User: The target is coenzyme PQQ synthesis protein D (PqqD) from Hathewaya histolytica: MKRGNNIKRNDNFLLYVPHIKHKEWELRKGNIVLFFRHDKVIEKVMAWLFNKPTVTDIKLDKISSQVWLLIDDKKNILEIAEKIRENTKDNLEISSKRLILFLRYLCSKGWIYFTK

The starting nanobody is: QVQLVESGGGSVQAGGSLRLSCAASGYTSSLVSMGWFRQAPGKEREGVAALSLFFGRPYYADSVKGRFTVSLDNAKNTVYLQMNSLKPEDTALYYCAARTDYSSDWSDPETYDYWGQGTQVTVSA

Predicted structure:
Amino acid sequence: MKRGNNIKRNDNFLLYVPHIKHKEWELRKGNIVLFFRHDKVIEKVMAWLFNKPTVTDIKLDKISSQVWLLIDDKKNILEIAEKIRENTKDNLEISSKRLILFLRYLCSKGWIYFTK
Amino acid sequence: QVQLVESGGGSVQAGGSLRLSCAASGYTSSLVSMGWFRQAPGKEREGVAALSLFFGRPYYADSVKGRFTVSLDNAKNTVYLQMNSLKPEDTALYYCAARTDYSSDWSDPETYDYWGQGTQVTVSA
């Protein structure tokens, strides 16, 4: 295959296993909600002074939530991609490249990590 | 730094079609979604359609469902808006927008970090 080296590079990262690092989350009606506590003394003082909440949240969309739930310390990225494609039926393609971009985004936020 | 360039605007009679495109350039790997907003004279900017750049799942305002289709070029971070069955009420300046942080409200313009200059769509009766 003329693009075998590119496929091998993608396949190598596709064999990495993601792990949830951010433990404060819950499932609400099919959407994952991540919670972030701002509990340090300075954060509590700033929240009080500026009337800000000490807990904030982020709600993932439906497909992103399905990906999050598939992060089980066992499935590699390829297996997650295959499972997501089985579970989605709209006209939009979910490519391994787009899944990798999402997982790298989660890693950049400190919410997941990878092992080989 | 991300730049958004819209194209495809113009004038059309009611019932006609137009296709807008929005190409993102620069540090596009930081983007998580792109969308389309519009603003008619004297009105507030409103969300029209949006996509997650990861999975391409679309969202639409009720006023355009069934008539407009947003789509994503998976390779290029380019978002298209196909506008069919256009009505005079669709006349507006159409903006492309993109954001780097996740938010559950696809239609809130304050959650978008980058904006194009806009492309005019005019629909005559």

Where do they meet?

Advisor: Every structure and binding outcome here comes from prediction, not measurement. Numbering runs sequentially along each chain, with no antibody scheme.

In CDR2, Phe54 rests on the target's helical Leu101, Phe102 and Tyr105, while Phe55 sits among target Ile63, Ser64, Val67, Ile94, Leu99 and Phe102. Nanobody Arg57 touches target Ile63 and pairs with target Asp90. CDR3 reaches the target's Ile58 to Asp61 stretch and its Lys109.

User: What happens with Ser29→Asp and Tyr102→Ile in the nanobody?

Advisor: Ser29 in CDR1 has no lasting contact. Tyr102 in CDR3 lies along target Ile58 to Asp61, hydrogen-bonding to Asp61. The pair ranks higher and becomes the running best.

Ile102 touches target Ile58 and Tyr105, and its backbone hydrogen-bonds to the latter, while Asp29 stays free. Nanobody Arg57 now meets target Asp61 and nanobody Ser104 bonds to target Lys59's backbone, though nanobody Leu53 loses its bond to target Arg98. Isoleucine may fit this hydrophobic patch better, but neither change is tested alone.

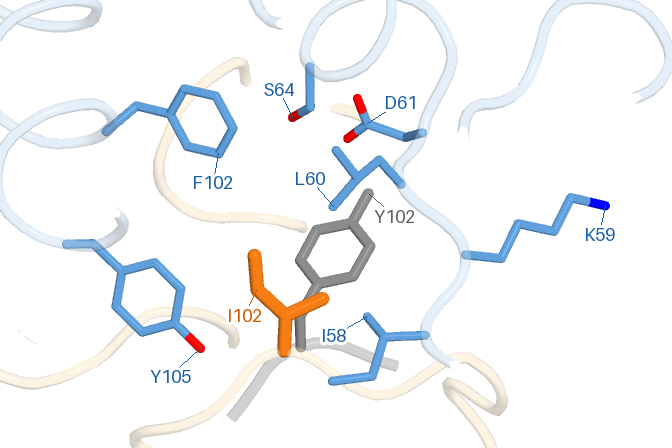
Tyr102→Ile, with the old side chain gray, the new one orange and target residues, including Ile58, Asp61 and Tyr105, blue. These views use one predicted model apiece and draw its polar contacts as dashes; the text counts only contacts that most of the models share.

User: And Ser52→Phe with Phe54→Leu?

Advisor: Ser52 in CDR2 grazes target Asp61, and Phe54 covers target Leu101, Phe102 and Tyr105. Predicted affinity falls sharply, and no reliable pose emerges. Crowding at 52 or losing the ring at 54 could be responsible.

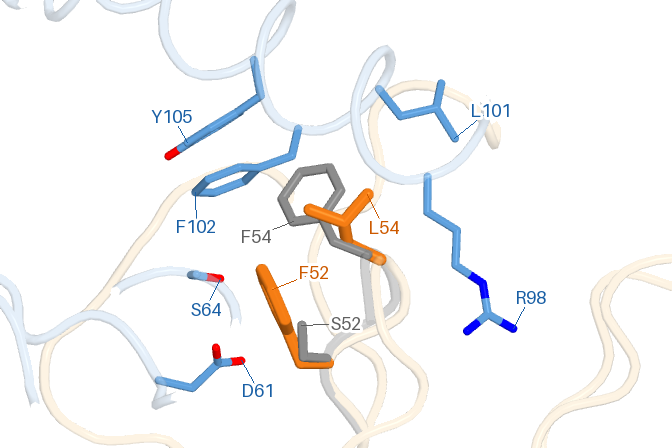
Ser52→Phe and Phe54→Leu, laid onto the earlier pose, near target Asp61, Phe102 and Tyr105.

User: What about Ile102→Phe with Ser104→Asp?

Advisor: Ile102 contacts target Ile58 and Tyr105, and Ser104 in CDR3 hydrogen-bonds to the target backbone at Asp57 and Lys59. This trial scores below the running best. The new ring reaches more target residues, and Asp104 forms a salt bridge with target Lys59, but serine's backbone bonds disappear. Extra contacts evidently need not mean a better fit.

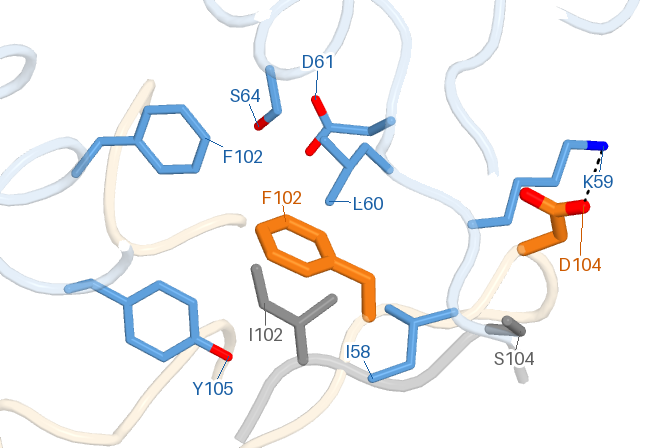
Ile102→Phe and Ser104→Asp with target Ile58, Lys59 and Tyr105.

User: How does Ser104→Thr fare?

Advisor: Serine bonds to the backbone of the target's Asp57 to Lys59 strand. With threonine, predicted affinity is about unchanged, so serine stays. Threonine only brushes the strand, suggesting those bonds are not indispensable.

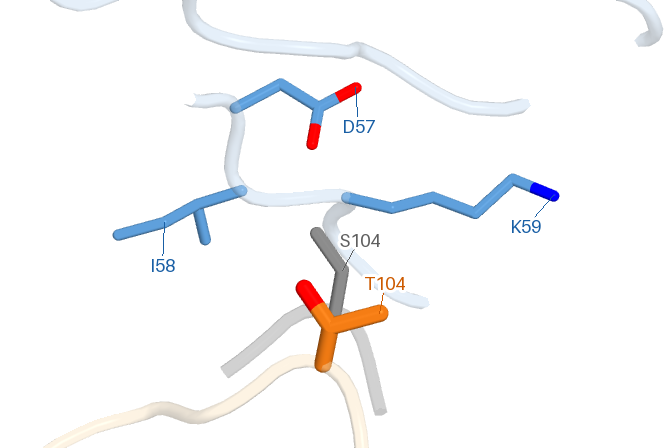
Ser104→Thr beside target Asp57, Ile58 and Lys59.

User: And Ile102→Pro?

Advisor: Ile102 touches target Ile58 and bonds through its backbone to target Tyr105. The modelled interaction gets much weaker. Proline contacts target Ile58, Leu60, Tyr105 and Trp111, but that bond is gone and the pose shifts. Its rigid ring and missing amide hydrogen probably disturb the loop, despite new backbone bonds elsewhere.

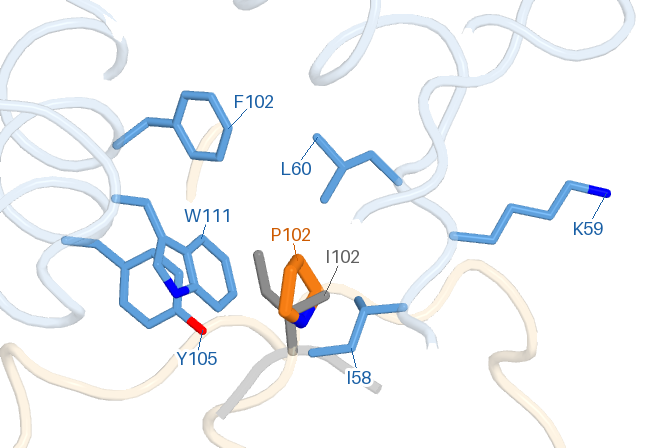
Ile102→Pro among target Ile58, Leu60, Tyr105 and Trp111.

User: What does Phe54→Trp do?

Advisor: Phe54 lies against target Leu101, Phe102 and Tyr105. The variant ranks about level with the running best and is not kept. Tryptophan covers the same residues, and elsewhere hydrogen bonds to target Arg98 appear while one to target Lys59 goes. This surface seems to accept a larger aromatic ring.

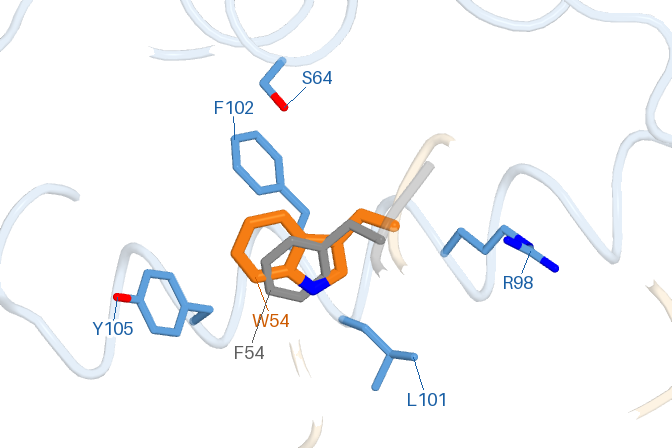
Phe54→Trp against target Leu101, Phe102 and Tyr105.

User: And Phe54→Val with Ser103→Asp?

Advisor: Phe54 sits on the target helix, while Ser103 in CDR3 has no regular partner. The pair ranks far lower and cannot be placed reliably. Valine may be too short to replace the ring, though the added charge could also matter.

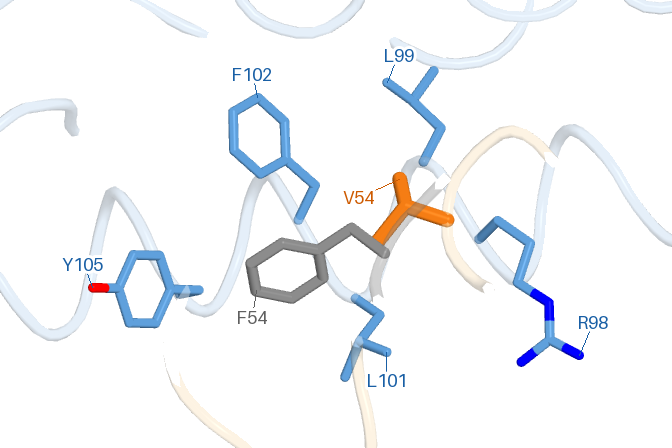
Phe54→Val near target Leu101, Phe102 and Tyr105.

User: What about Ser52→Pro with Phe54→Ile?

Advisor: Ser52 lightly touches target Asp61, and Phe54 meets the rings of target Phe102 and Tyr105. These changes are expected to reduce affinity greatly, and the pose is uncertain. Isoleucine is hydrophobic but lacks a flat face, and proline might distort CDR2.

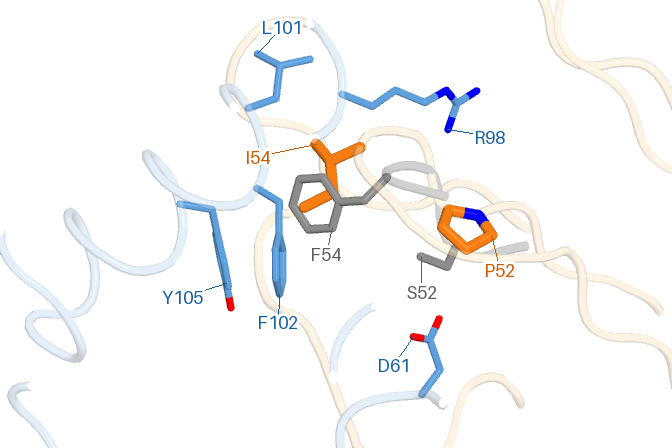
Ser52→Pro and Phe54→Ile with target Asp61, Phe102 and Tyr105.

User: And Ser104→Val?

Advisor: Serine's hydroxyl bonds to the backbone of target Asp57 and Lys59. Predicted affinity falls. Valine leans on target Lys59 without those bonds, and nanobody Arg57 leaves target Asp61. Since similarly shaped threonine is tolerated, the cost probably lies in losing polarity.

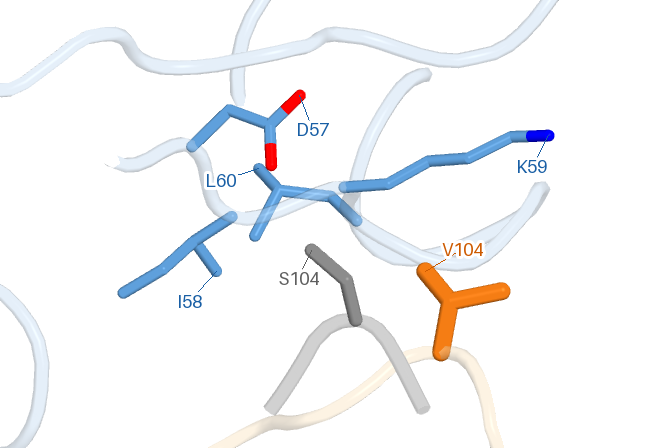
Ser104→Val along target Asp57 to Leu60.

User: How about Phe54→Val with Asp101→Asn?

Advisor: Phe54 covers its helical patch, and Asp101 in CDR3 forms a salt bridge with target Lys109. The result scores far below the running best, without a trustworthy pose. A ring and a charge vanish together, so their costs cannot be separated.

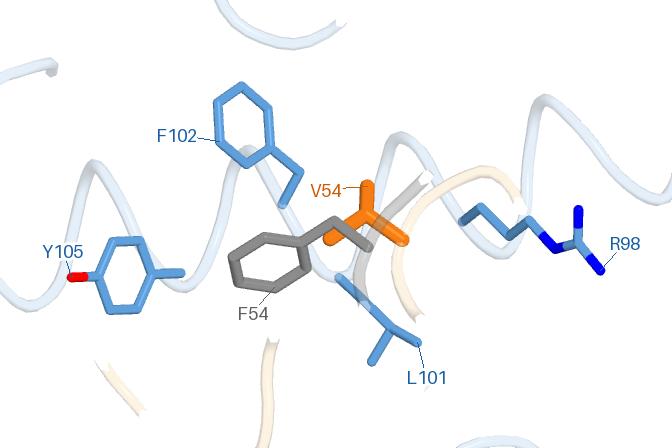
Phe54→Val beside target Arg98, Leu101, Phe102 and Tyr105.

User: And Val32→Gln with Thr100→Ser?

Advisor: Val32 in CDR1 presses against target Tyr105, which Thr100 in CDR3 just skims. The modelled interaction becomes far weaker, leaving the placement unclear. Both changes make that tyrosine's surroundings less hydrophobic, which may loosen the packing.

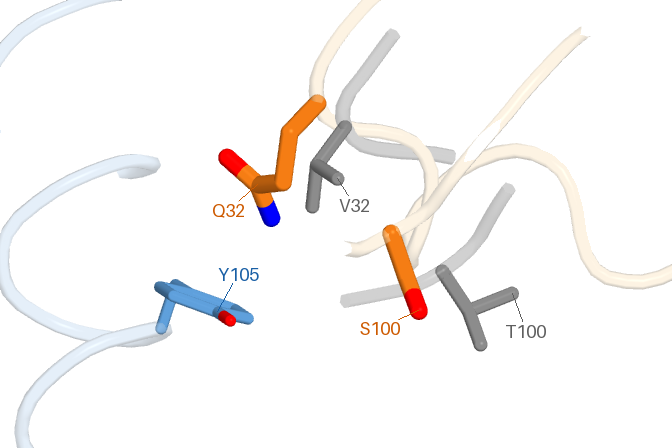
Val32→Gln and Thr100→Ser around target Tyr105.

User: What comes of Phe54→Met with Arg57→Leu?

Advisor: Phe54 rests on the target helix, and Arg57 in CDR2 on target Asp61. Predicted affinity drops steeply, and no dependable pose results. Flexible methionine may replace a ring poorly, and leucine offers the aspartate no polar partner.

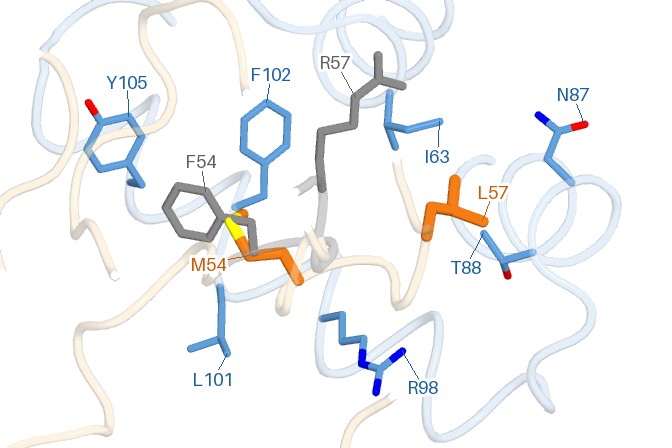
Phe54→Met and Arg57→Leu with target Ile63, Phe102 and Tyr105.

User: And Phe55→Leu with Tyr59→Phe?

Advisor: Phe55 nestles among target Ile63, Ser64, Val67, Arg98 and Phe102, while Tyr59 in CDR2 grazes target Asp61. This trial ranks much lower, with its pose unresolved. Leucine may underfill the space between the helices, though the lost tyrosine hydroxyl could contribute.

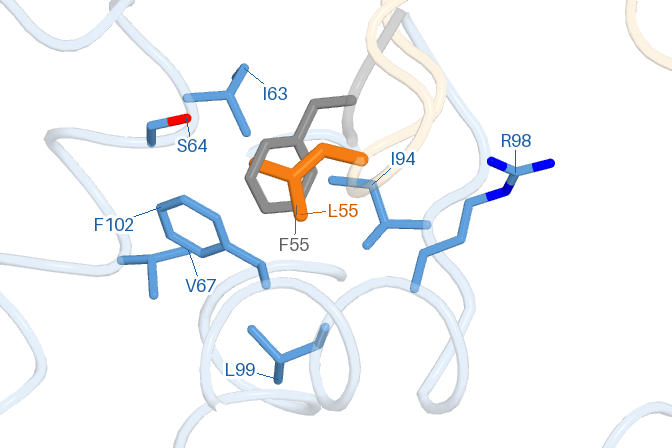
Phe55→Leu among target Ile63, Val67, Arg98 and Phe102.

User: What about Phe54→Tyr with Phe55→Met?

Advisor: The two original rings cover neighbouring helical patches and share target Phe102. The pair is expected to reduce affinity severely, and gives no credible pose. Keeping an aromatic at 54 is not enough here; its new hydroxyl or the missing ring at 55 may be the cause.

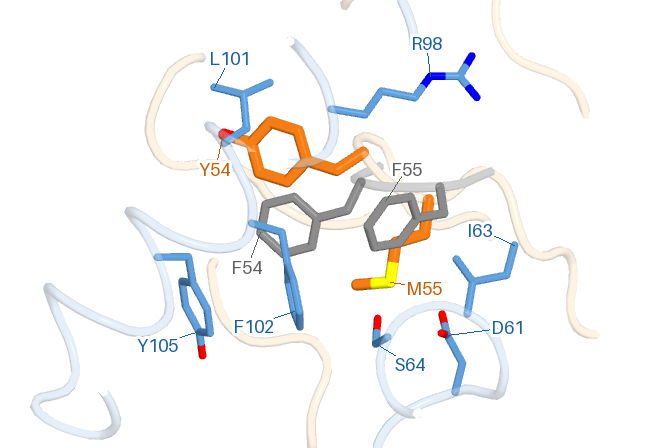
Phe54→Tyr and Phe55→Met, laid onto the earlier pose, near target Ile63, Phe102 and Tyr105.

User: And Asp101→Glu?

Advisor: Asp101 pairs with target Lys109. Predicted affinity rises, making this the running best. Glu101 keeps the salt bridge and adds a hydrogen bond to target Tyr105, probably because its extra methylene lets it reach both.

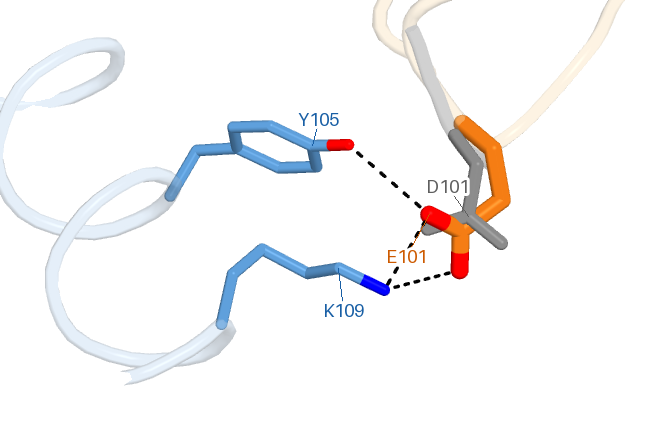
Asp101→Glu with target Tyr105 and Lys109.

User: How do Phe54→Gly and Arg57→His fare?

Advisor: Phe54 contacts target Leu101, Phe102 and Tyr105, and Arg57 touches target Asp61. The variant scores far below the running best and has no settled pose. Removing the side chain at 54 plausibly strips away packing and loosens the loop, but histidine's share is unknown.

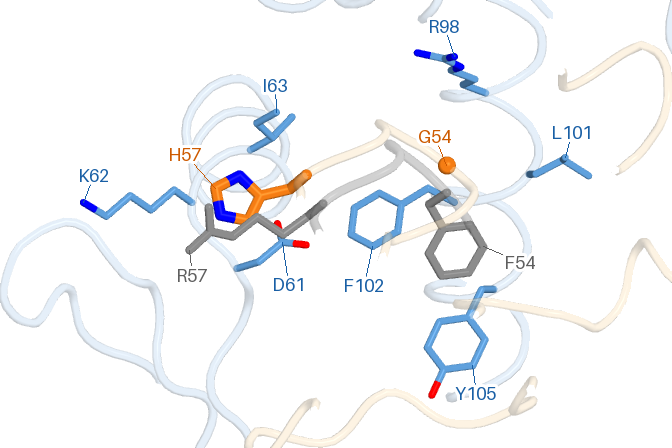
Phe54→Gly and Arg57→His near target Asp61, Phe102 and Tyr105.

User: And Ser33→Asp with Arg57→Thr?

Advisor: Ser33 in CDR1 has no lasting contact, while Arg57 lies against target Asp61. The modelled interaction gets stronger, and both changes join the running best.

Thr57 and nanobody Ser52 now hydrogen-bond to target Asp61, while Asp33 finds no steady partner. Nanobody Glu101 loses its bond to target Tyr105, and nanobody Ile102 its contact with target Leu60. Short hydroxyl side chains may suit the target aspartate, although an indirect effect of Asp33 remains possible.

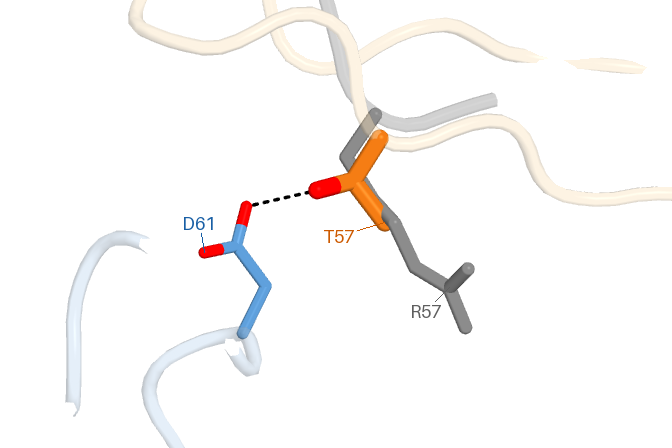
Arg57→Thr beside target Asp61.

User: What does Ser104→Val do in this design?

Advisor: Here serine bonds to the backbone of target Lys59. The change ranks lower and is dropped. Valine merely brushes target Asp57, although nanobody Leu53 regains its bond to target Arg98. Again, the strand seems to prefer a polar neighbour.

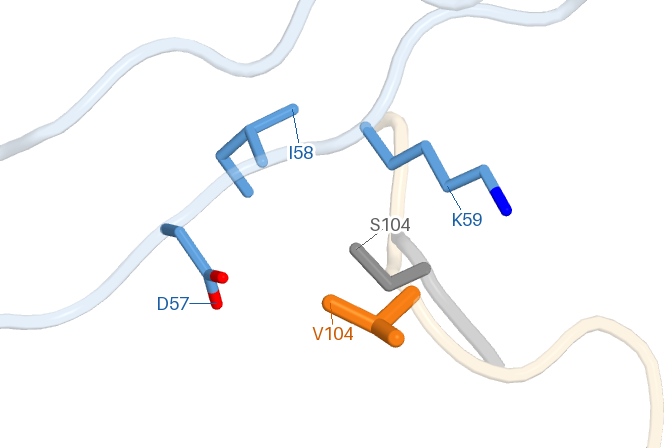
Ser104→Val near target Asp57, Ile58 and Lys59.

User: Which design is best overall?

Advisor: The one carrying Ser29→Asp, Ser33→Asp, Arg57→Thr, Asp101→Glu and Tyr102→Ile. It ranks far higher than the start, with a confidently predicted interface: QVQLVESGGGSVQAGGSLRLSCAASGYTDSLVDMGWFRQAPGKEREGVAALSLFFGTPYYADSVKGRFTVSLDNAKNTVYLQMNSLKPEDTALYYCAARTEISSDWSDPETYDYWGQGTQVTVSA

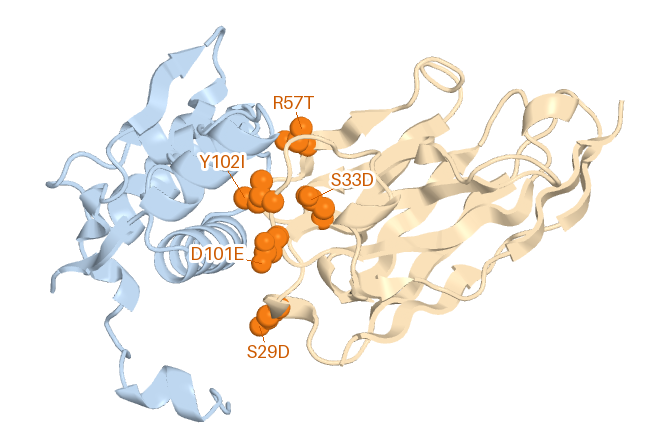
The whole final complex, with the target pale blue, the nanobody pale orange and the changed side chains as orange spheres.

User: What does this target want from a binder?

Advisor: The predictions favor an aromatic core: phenylalanine or tryptophan at nanobody position 54, over target Leu101, Phe102 and Tyr105, and phenylalanine at 55, between the helices. Nanobody Val32 and Ile102 add hydrophobic packing on target Tyr105, with a backbone hydrogen bond from Ile102.

Around that core, they favor glutamate at 101 for target Lys109, small hydroxyl side chains at 52 and 57 for target Asp61, and serine or threonine at 104 beside the strand. Nanobody Asp29 ends up touching target Leu101, but its own value, like that of Asp33, is untested.

They disfavor proline at 102 and valine at 104. Every variant lacking a ring at 54 or 55 also ranks far lower, as does the one with glutamine at 32, though each carries a second change that may share the blame.